# Tuning a helical minibinder against a curlin repeat protein

The target is a curlin associated repeat-containing protein from Pontibacter, or possibly one domain of it.

Target sequence: MKKNLFFAAAFMLMAGGAMAQSNNSNVMQSGTNHSANIAQAGSMNDSYVEQSNDNNSATVDQDGDNNTSSVYQIMDAFDNTTTATQTGDDNSAMQQQGADAVGNRADIVQDGDGNSAEQYQTFSSYENAASIDQTGEGNSALQAQSFTSAYNSATITQVGEINDAEQEQTNISLGNTATISQDGYWNWGYQYQNNISALNTATITQVGDVNDAYQYQEDLSGFNTATIMQEGDYNYANQDQSFLSGDNMASISQTGNGNIGYQTQSLGGDLSATLTQTGNDNYSSQTQSGLSHTSTVTQSGGMNSAVVQQGN

Starting binder: MTEKEKEQAELVKQLQDKAQELYDVFKDFLDEIKENVGDKNHDESVKQSEDAVDKAFDEVKEVLGN

Here is the predicted structure of the unmutated complex.
């Protein structure tokens, strides 16, 4: 037992040295009219492309060391396109367009080290667009357009270090737009346009460190706009336009540190909530239901608190 | 009939109109998917989605008094 483990360890050390100086590519194609184009420069880059069914295109360009790209256009995949461009070291890209995926586009650009990007256009995904652009170190991005998802757009742009972004447009998500832009360190941005959601717009912009942003446009939601802008550190924002939410507008702007904002709009429409916090440790909560309510909260200074409730 | 009761009835009607607008949008999107994708052997997914939308808005109608 121990003799075999020692021998295996010695063999893997010698094999690892050889593989550390080479690139690897594996392309598996079946079906009709696929295109795969892989270019690898540097060392220890790994690329896997699997295509089946009809008319799928994949392009992978790796320039650096230890970059990994995997593309799956399989299980009823038709007319799908991927691109992945990795510059630098230890970047990871995963793109899946399968289990009933038609006419989708998924693009990844990674420039730096240790960035991770995953795109899923799976389980009934039609005519969706997903784009991830990461510059820096250790950024993580995930986009899911699945379970009857059609005509959606998801865009993530990350600059800096250890930023985390996730966009979900799933379970009957139609014509929604989700955009996250992060510039800094350890920012968390999450957008959910799920469970019978159509023609919603969600936008998160984070500049600084350790900012948290959440947007929900779910459960019979349509024509809503949610906007979060955070500049500074440790700000928290949450917007919820769910449970029969139509033509509602929610806007949070936080400049400074430790500001907390909540906006909830449900069971109604033509609601407007605007929150502007400048300074530190300000708290606000705006809750609206019914029709045509408007709430505007402006806080400057520190440790201010506002709670607004409007409805029937 | 009081003025408050008339205002409440008008609010309920406006909520019903908003719900109908949302329903129509979802049905239009699902019809478009059927036209562009469904003829490629994906009709069952669209049908399941149509049923889910119909069920959800039937529940909305019940809550709004219909």
């Amino acid at each position: 037992m121990k003799k075999n483990l020692f021998f295996a360890a010695a063999f893997m050390l010698m094999a690892g040295g050889a593989m550390a100086q080479s690139n690897n590519s594996n392309v598996m194609q079946s079906g009709t009219n696929h295109s795969a184009n892989i270019a690898q420069a540097g060392s220890m880059n790994d690329s896997y492309v699997e295509q089946s069914n009809d008319n799928n295109s994949a392009t992978v360009d790796q320039d650096g060391d230890n970059n990994t790209s995997s593309v799956y256009q399989i299980m009823d995949a038709f007319d799908n396109t991927t691109t992945a461009t990795q510059t630098g070291d230890d970047n990871s890209a995963m793109q899946q367009q399968g289990a009933d995926a038609v006419g989708n586009r998924a693009d990844i650009v990674q420039d730096g080290d240790g960035n991770s990007a995953e795109q899923y256009q799976t389980f009934s995904s039609y005519e969706n667009a997903a784009s991830i652009d990461q510059t820096g170190e250790g950024n993580s991005a995930l986009q899911a357009q699945s379970f009857t998802s059609a005509y959606n757009s998801a865009t993530i742009t990350q600059v800096g270090e250890i930023n985390d972004a996730e966009q979900e447009q799933t379970n009957i998500s139609l014509g929604n737009t989700a955009t996250i832009s992060q510039d800094g360190y350890w920012n968390w941005g999450y957008q959910y346009q799920n469970n019978i959601s159509a023609l919603n717009t969600a936008t998160i912009t984070q500049v600084g460190d350790v900012n948290d942003a959440y947007q929900y446009q779910e459960d019979l939601s349509g024509f809503n706009t949610a906007t979060i802008m955070q500049e500074g550190d440790y700000n928290y924002a949450n917007q919820d336009q769910s449970f029969l939410s139509g033509d509602n507008m929610a806007s949070i702007s936080q400049t400074g540190n430790g500001n907390i904002g909540y906006q909830t709009q449900s069971l109604g429409g033509d609601l407007s909530a605007t929150l502007t916090q400048t300074g530190n440790d300000n708290y606000s909560s705006q809750t609206q239901s019914g029709l045509s309510h408007t709430s505007t909260v402006t806080q400057s200074g520190g440790m201010n608190s506002a709670v607004v409730q409007q409805g029937n | 009939m009081t003025e408050k009761e008339k205002e409440q009835a008008e609010l309920v009607k406006q909520l019903q109109d908003k719900a109908q607008e949302l329903y129509d949008v979802f049905k239009d999107f699902l019809d478009e998917i059927k036209e562009n994708v469904g003829d490629k052997n994906h009709d069952e997914s669209v049908k399941q989605s149509e049923d889910a939308v119909d069920k959800a808005f039937d529940e909305v109608k019940e809550v709004l008094g219909n």

The structures and outcomes here are computed by a model and remain untested by experiment.

The 66-residue binder lays two helices across the target's loops. Helix 1 runs from target Leu291, past Phe223 and Leu174, to Tyr126, with its Lys18 forming salt bridges to target Asp247 and Asp270. Helix 2 returns over target Thr148, Ile172 and Leu220. Throughout, residues numbered up to 66 are the binder's, and higher numbers are the target's.

## 1. Gln8→Ser and Phe26→Val

This pair is predicted to strengthen binding greatly. Position 8 has no lasting target contact either way. Phe26 lay against target Leu174, Ile196, Ser197 and Ala198, while valine touches only Leu174. Removing the ring may let helix 1 settle better, as Leu22 shifts onto target Leu220 and Ser221. Both mutations enter the running best.

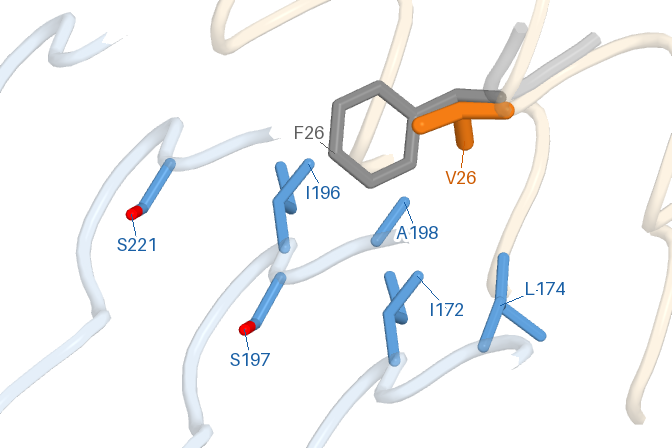
Phe26→Val near target Leu174, Ile196 and Ala198, with the old side chain gray, the new one orange and target residues blue. Dashes in these pictures mark polar contacts in a single prediction; only those that persist from model to model count as bonds in the text.

## 2. Ser49→Lys and Ala56→Phe

The model predicts much weaker binding. Lys49 trades serine's hydrogen bond to target Thr148 for one to Asn171. Phe56 presses on target Ile196, Asp219 and Leu220, while neighboring Phe57 loses Leu220. The added bulk may unseat helix 2, and neither mutation is kept.

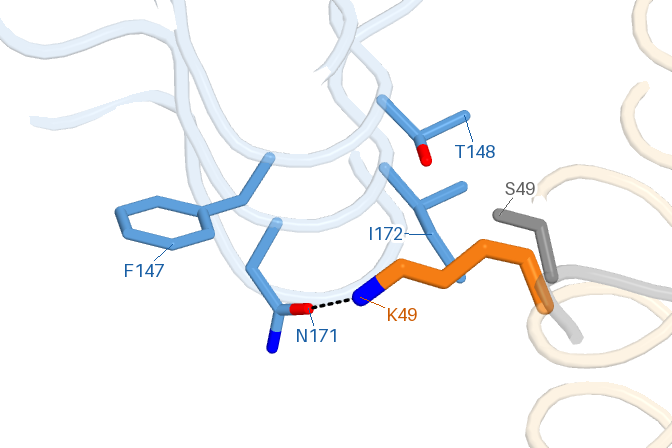
Ser49→Lys beside target Thr148, Asn171 and Ile172.

## 3. Leu15→Gln, Ala19→Val and Ser49→Asn

These mutations are predicted to weaken binding. Gln15 keeps target Leu291 but loses Gly268, and Val19 only grazes Leu244, where alanine nestled. Asn49 preserves serine's contacts, so the cost may lie in helix 1's poorer hydrophobic fit. The running best stands.

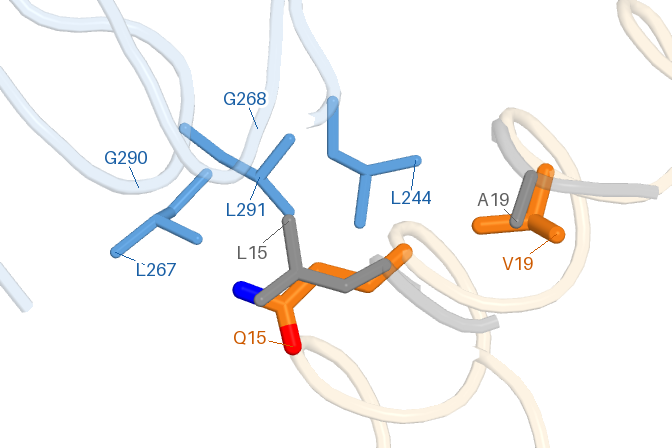
Leu15→Gln and Ala19→Val near target Leu244, Gly268 and Leu291.

## 4. Leu22→Ala, Glu32→Ala and Ala52→Glu

Predicted binding falls sharply. Ala22 cannot reach target Leu220 and Ser221 as leucine did, and Ala32 nearly lets go of Tyr151. Glu52 brings a charge against the nonpolar target Ile172. Any of these could hurt, and all are discarded.

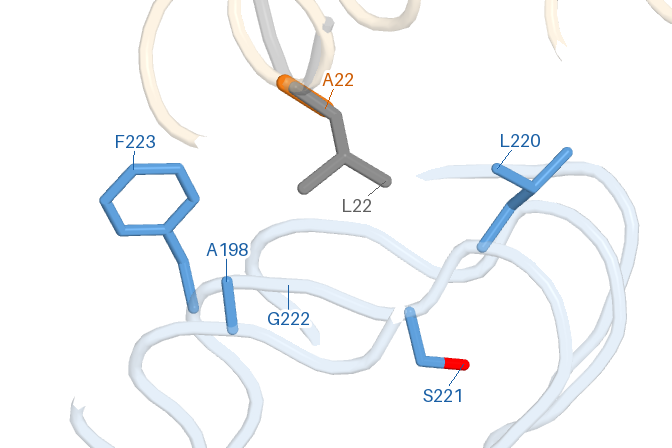
Leu22→Ala facing target Leu220, Ser221 and Gly222.

## 5. Leu15→Asn, His42→Lys and Val53→Glu

This variant is predicted to weaken binding substantially. Asn15 leaves target Gly268 and Leu291 for Leu244. Lys42 loses histidine's hydrogen bond to target Asp100 and its packing on Val102 and Tyr126. Glu53 abandons target Ile172 and Ile196, a greasy patch that probably suits a charge poorly. Nothing carries forward.

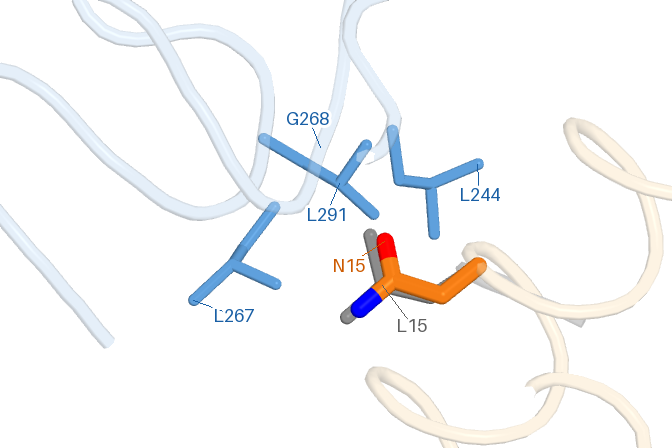
Leu15→Asn among target Leu244, Gly268 and Leu291.

## 6. Leu11→Asn, Val25→Leu and Glu32→Trp

A large loss of binding is predicted. Asn11 retains target Leu291 but loses Asn312. Leu25 still meets target Leu199 and Phe223, and Trp32 still meets Tyr151. Such small contact changes hardly explain the drop. The variant is set aside.

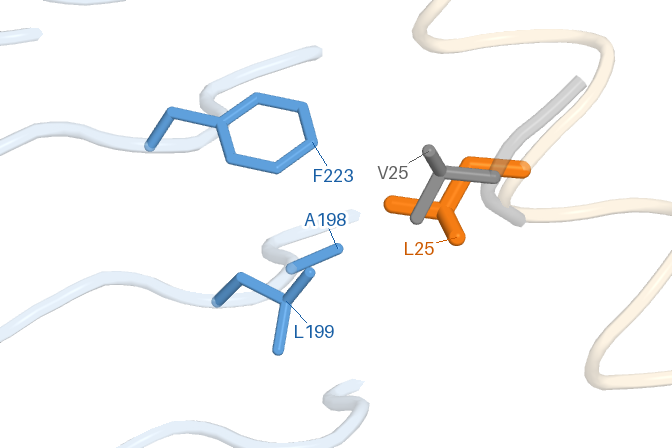
Val25→Leu next to target Leu199 and Phe223.

## 7. Leu30→Ala, Ile33→Leu and Val60→Gly

Together these are predicted to weaken binding severely. The model cannot place the binder reliably, so its new contacts are unknown. Ile33 had rested on target Tyr126 and Ala150, whereas Leu30 and Val60 only skimmed the target. Shrinking those two might destabilize the binder itself, especially as glycine favors helices poorly. None is retained.

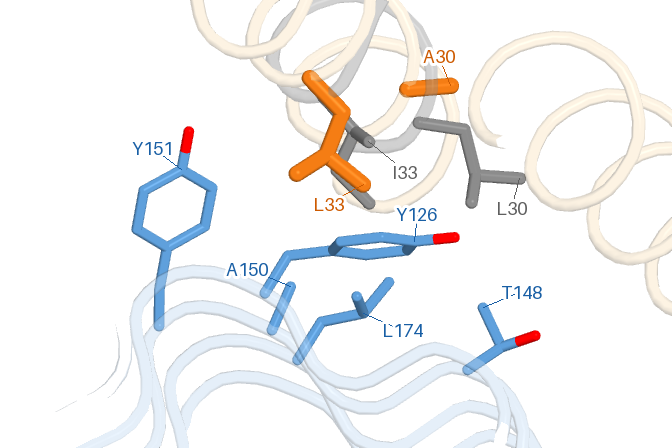
Ile33→Leu and Leu30→Ala with target Tyr126, Thr148 and Ala150.

## 8. Gln48→Ile and Ser49→Val

These two are predicted to strengthen binding. Gln48 had no stable partner, but isoleucine reaches target Ile172. Val49 gives up the hydrogen bond to target Thr148 and sits on Ile172 and Ile196. Covering these isoleucines with nonpolar side chains plausibly outweighs the lost bond. This becomes the running best.

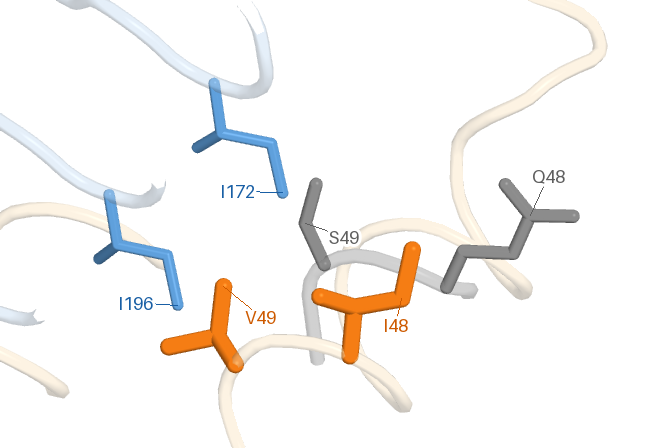
Ser49→Val and Gln48→Ile by target Ile172 and Ile196, with the old binder overlaid on the new pose.

## 9. Glu21→Phe, Leu30→Glu and Ile48→Phe

Binding is predicted to be far weaker, and no dependable pose emerges. Glu21 had leaned on target Phe223, near the like-charged Asp247, and Ile48 on Ile172. The rings may be too bulky, or Glu30 may disturb the binder's own packing. All three are dropped.

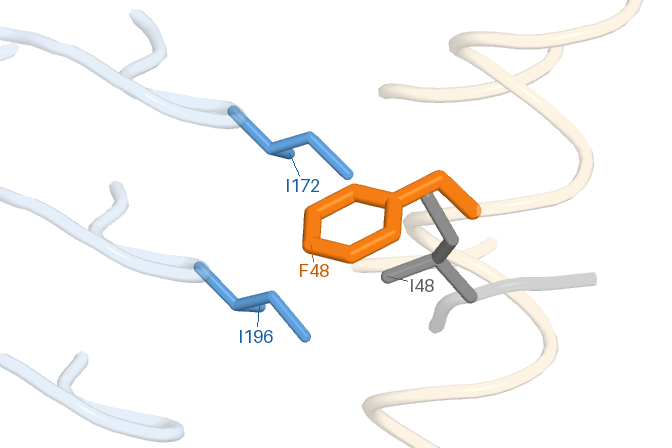
Ile48→Phe near target Ile172 and Ile196, with the variant superimposed on the earlier pose.

## 10. Ile33→Leu and Ile48→Gln

The prediction is a steep decline in binding. Ile33 touched target Tyr126, Ala150 and Tyr151, but leucine keeps only Tyr126. Restoring Gln48 forfeits its position's contact with target Ile172, and the binder shifts. Isoleucine's shape may matter at 33, though neither variant tests that alone. Both isoleucines stay.

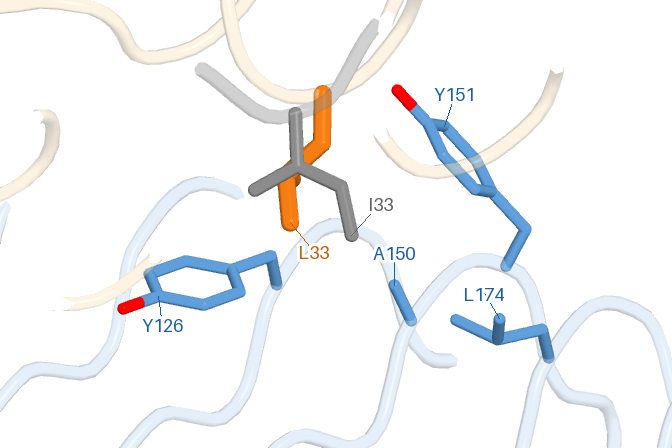
Ile33→Leu alongside target Tyr126, Ala150 and Tyr151.

## 11. Asp39→Asn and Val49→Leu

This combination is predicted to weaken binding considerably. Asn39, in the binder's loop, avoids aspartate's repulsion with target Asp100 but loses its hydrogen bond and packing with Tyr126. Leu49 exchanges target Ile196 for Thr148, perhaps because it is too long for valine's spot. The running best is unchanged.

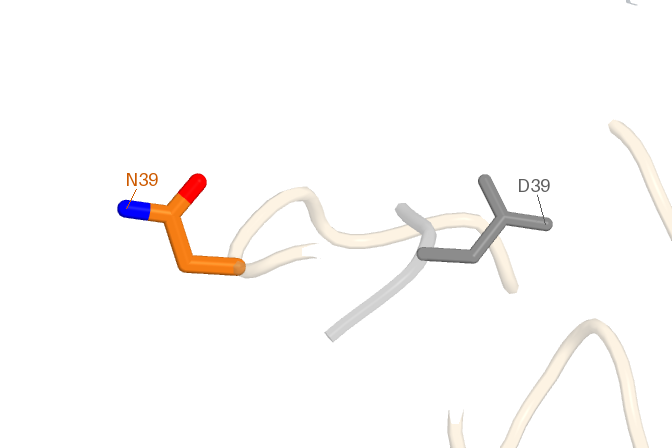
Asp39→Asn, with the old binder overlaid on the new pose and no target residue near enough to draw.

## 12. Leu11→Ser and Asn41→Asp

Here the model expects much weaker binding. Leu11 covered target Leu291 and Asn312, while serine merely brushes Leu291. Asp41 loses asparagine's hydrogen bond to target Ser124. As in variant 6, a polar residue at 11 accompanies a loss, hinting that leucine's cover matters. Neither mutation survives.

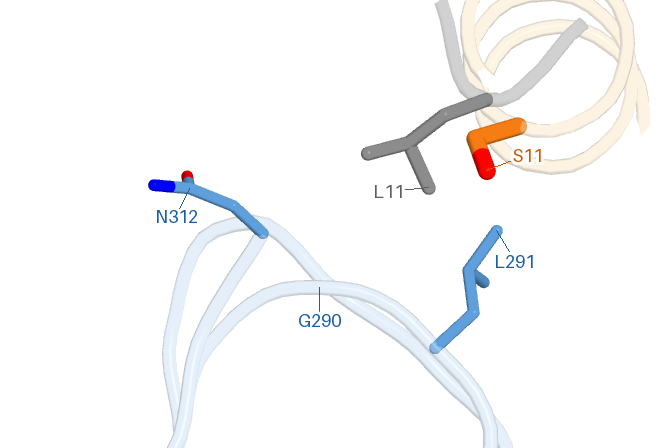
Leu11→Ser beside target Gly290, Leu291 and Asn312.

## 13. Val25→Leu, Val26→Tyr and Glu59→Leu

The trio is predicted to weaken binding drastically, leaving the binder's placement uncertain. The original side chains touched target Phe223, Leu174 and Leu267, respectively. Tyr26 restores a ring where variant 1 removed one, so crowding is a reasonable suspicion. These are not adopted.

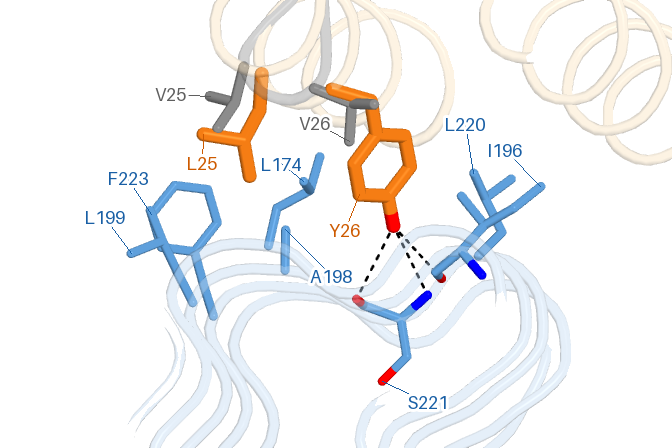
Val26→Tyr and Val25→Leu near target Leu174, Leu199 and Phe223.

## 14. Val37→His, Asp39→Leu and Leu64→Tyr

These changes are predicted to strengthen binding. His37 keeps target Val102 and Tyr126 and adds a hydrogen bond to Glu127. Leu39 removes the charge near target Asp100 while, unlike Asn39, staying against Tyr126. Leu64 scarcely reached target Asn312, but tyrosine lies on it and Gly290, hydrogen bonding to Ser289 and the backbone of Leu267 and Gly290. Any of the three may contribute, and all join the running best.

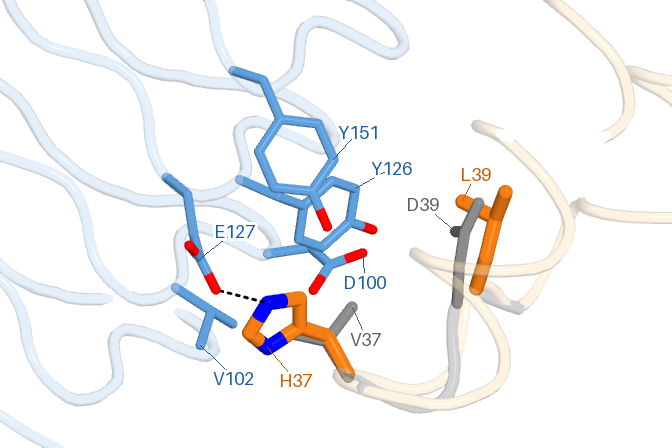
Val37→His and Asp39→Leu near target Asp100, Tyr126 and Glu127.

## What this target wants

Variant 14 is the best overall, with a confidently modelled interface and far stronger predicted binding than the start. It carries Gln8→Ser, Phe26→Val, Val37→His, Asp39→Leu, Gln48→Ile, Ser49→Val and Leu64→Tyr.

Final binder: MTEKEKESAELVKQLQDKAQELYDVVKDFLDEIKENHGLKNHDESVKIVEDAVDKAFDEVKEVYGN

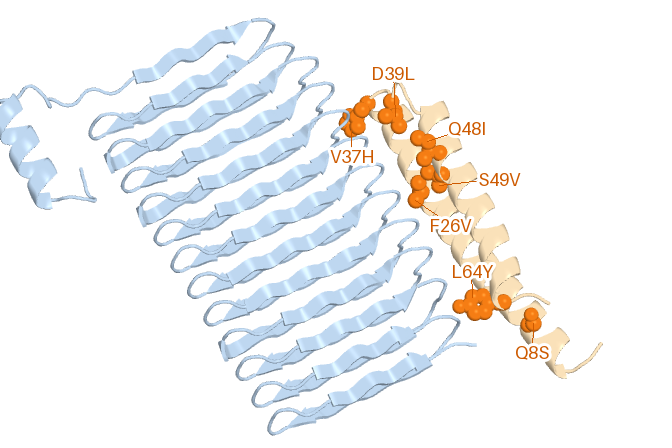
The final complex, with the target pale blue, the binder pale orange and side chains that differ from the start as orange spheres.

Because mutations came in groups, single-position lessons are inferences. The predictions favor a closely fitted hydrophobic face. On helix 1, that means Leu11 and Leu15 on target Leu291, Leu22 on Leu220, compact valines at 25 and 26, and Phe29 and Ile33 around target Tyr151. On helix 2, Ile48 and Val49 cover target Ile172, and Leu39 in the loop rests on target Tyr126.

They also favor polar groups with specific partners: Lys18 with target Asp247 and Asp270, His37 with Glu127, Asn41 with Thr148, and Tyr64 with the region around Ser289.

The predictions argue against polar replacements at 11 and 15, truncating Leu22, leucine at 33, aromatic rings at 26, long side chains at 49, and charges facing the target's Ile172 and Ile196.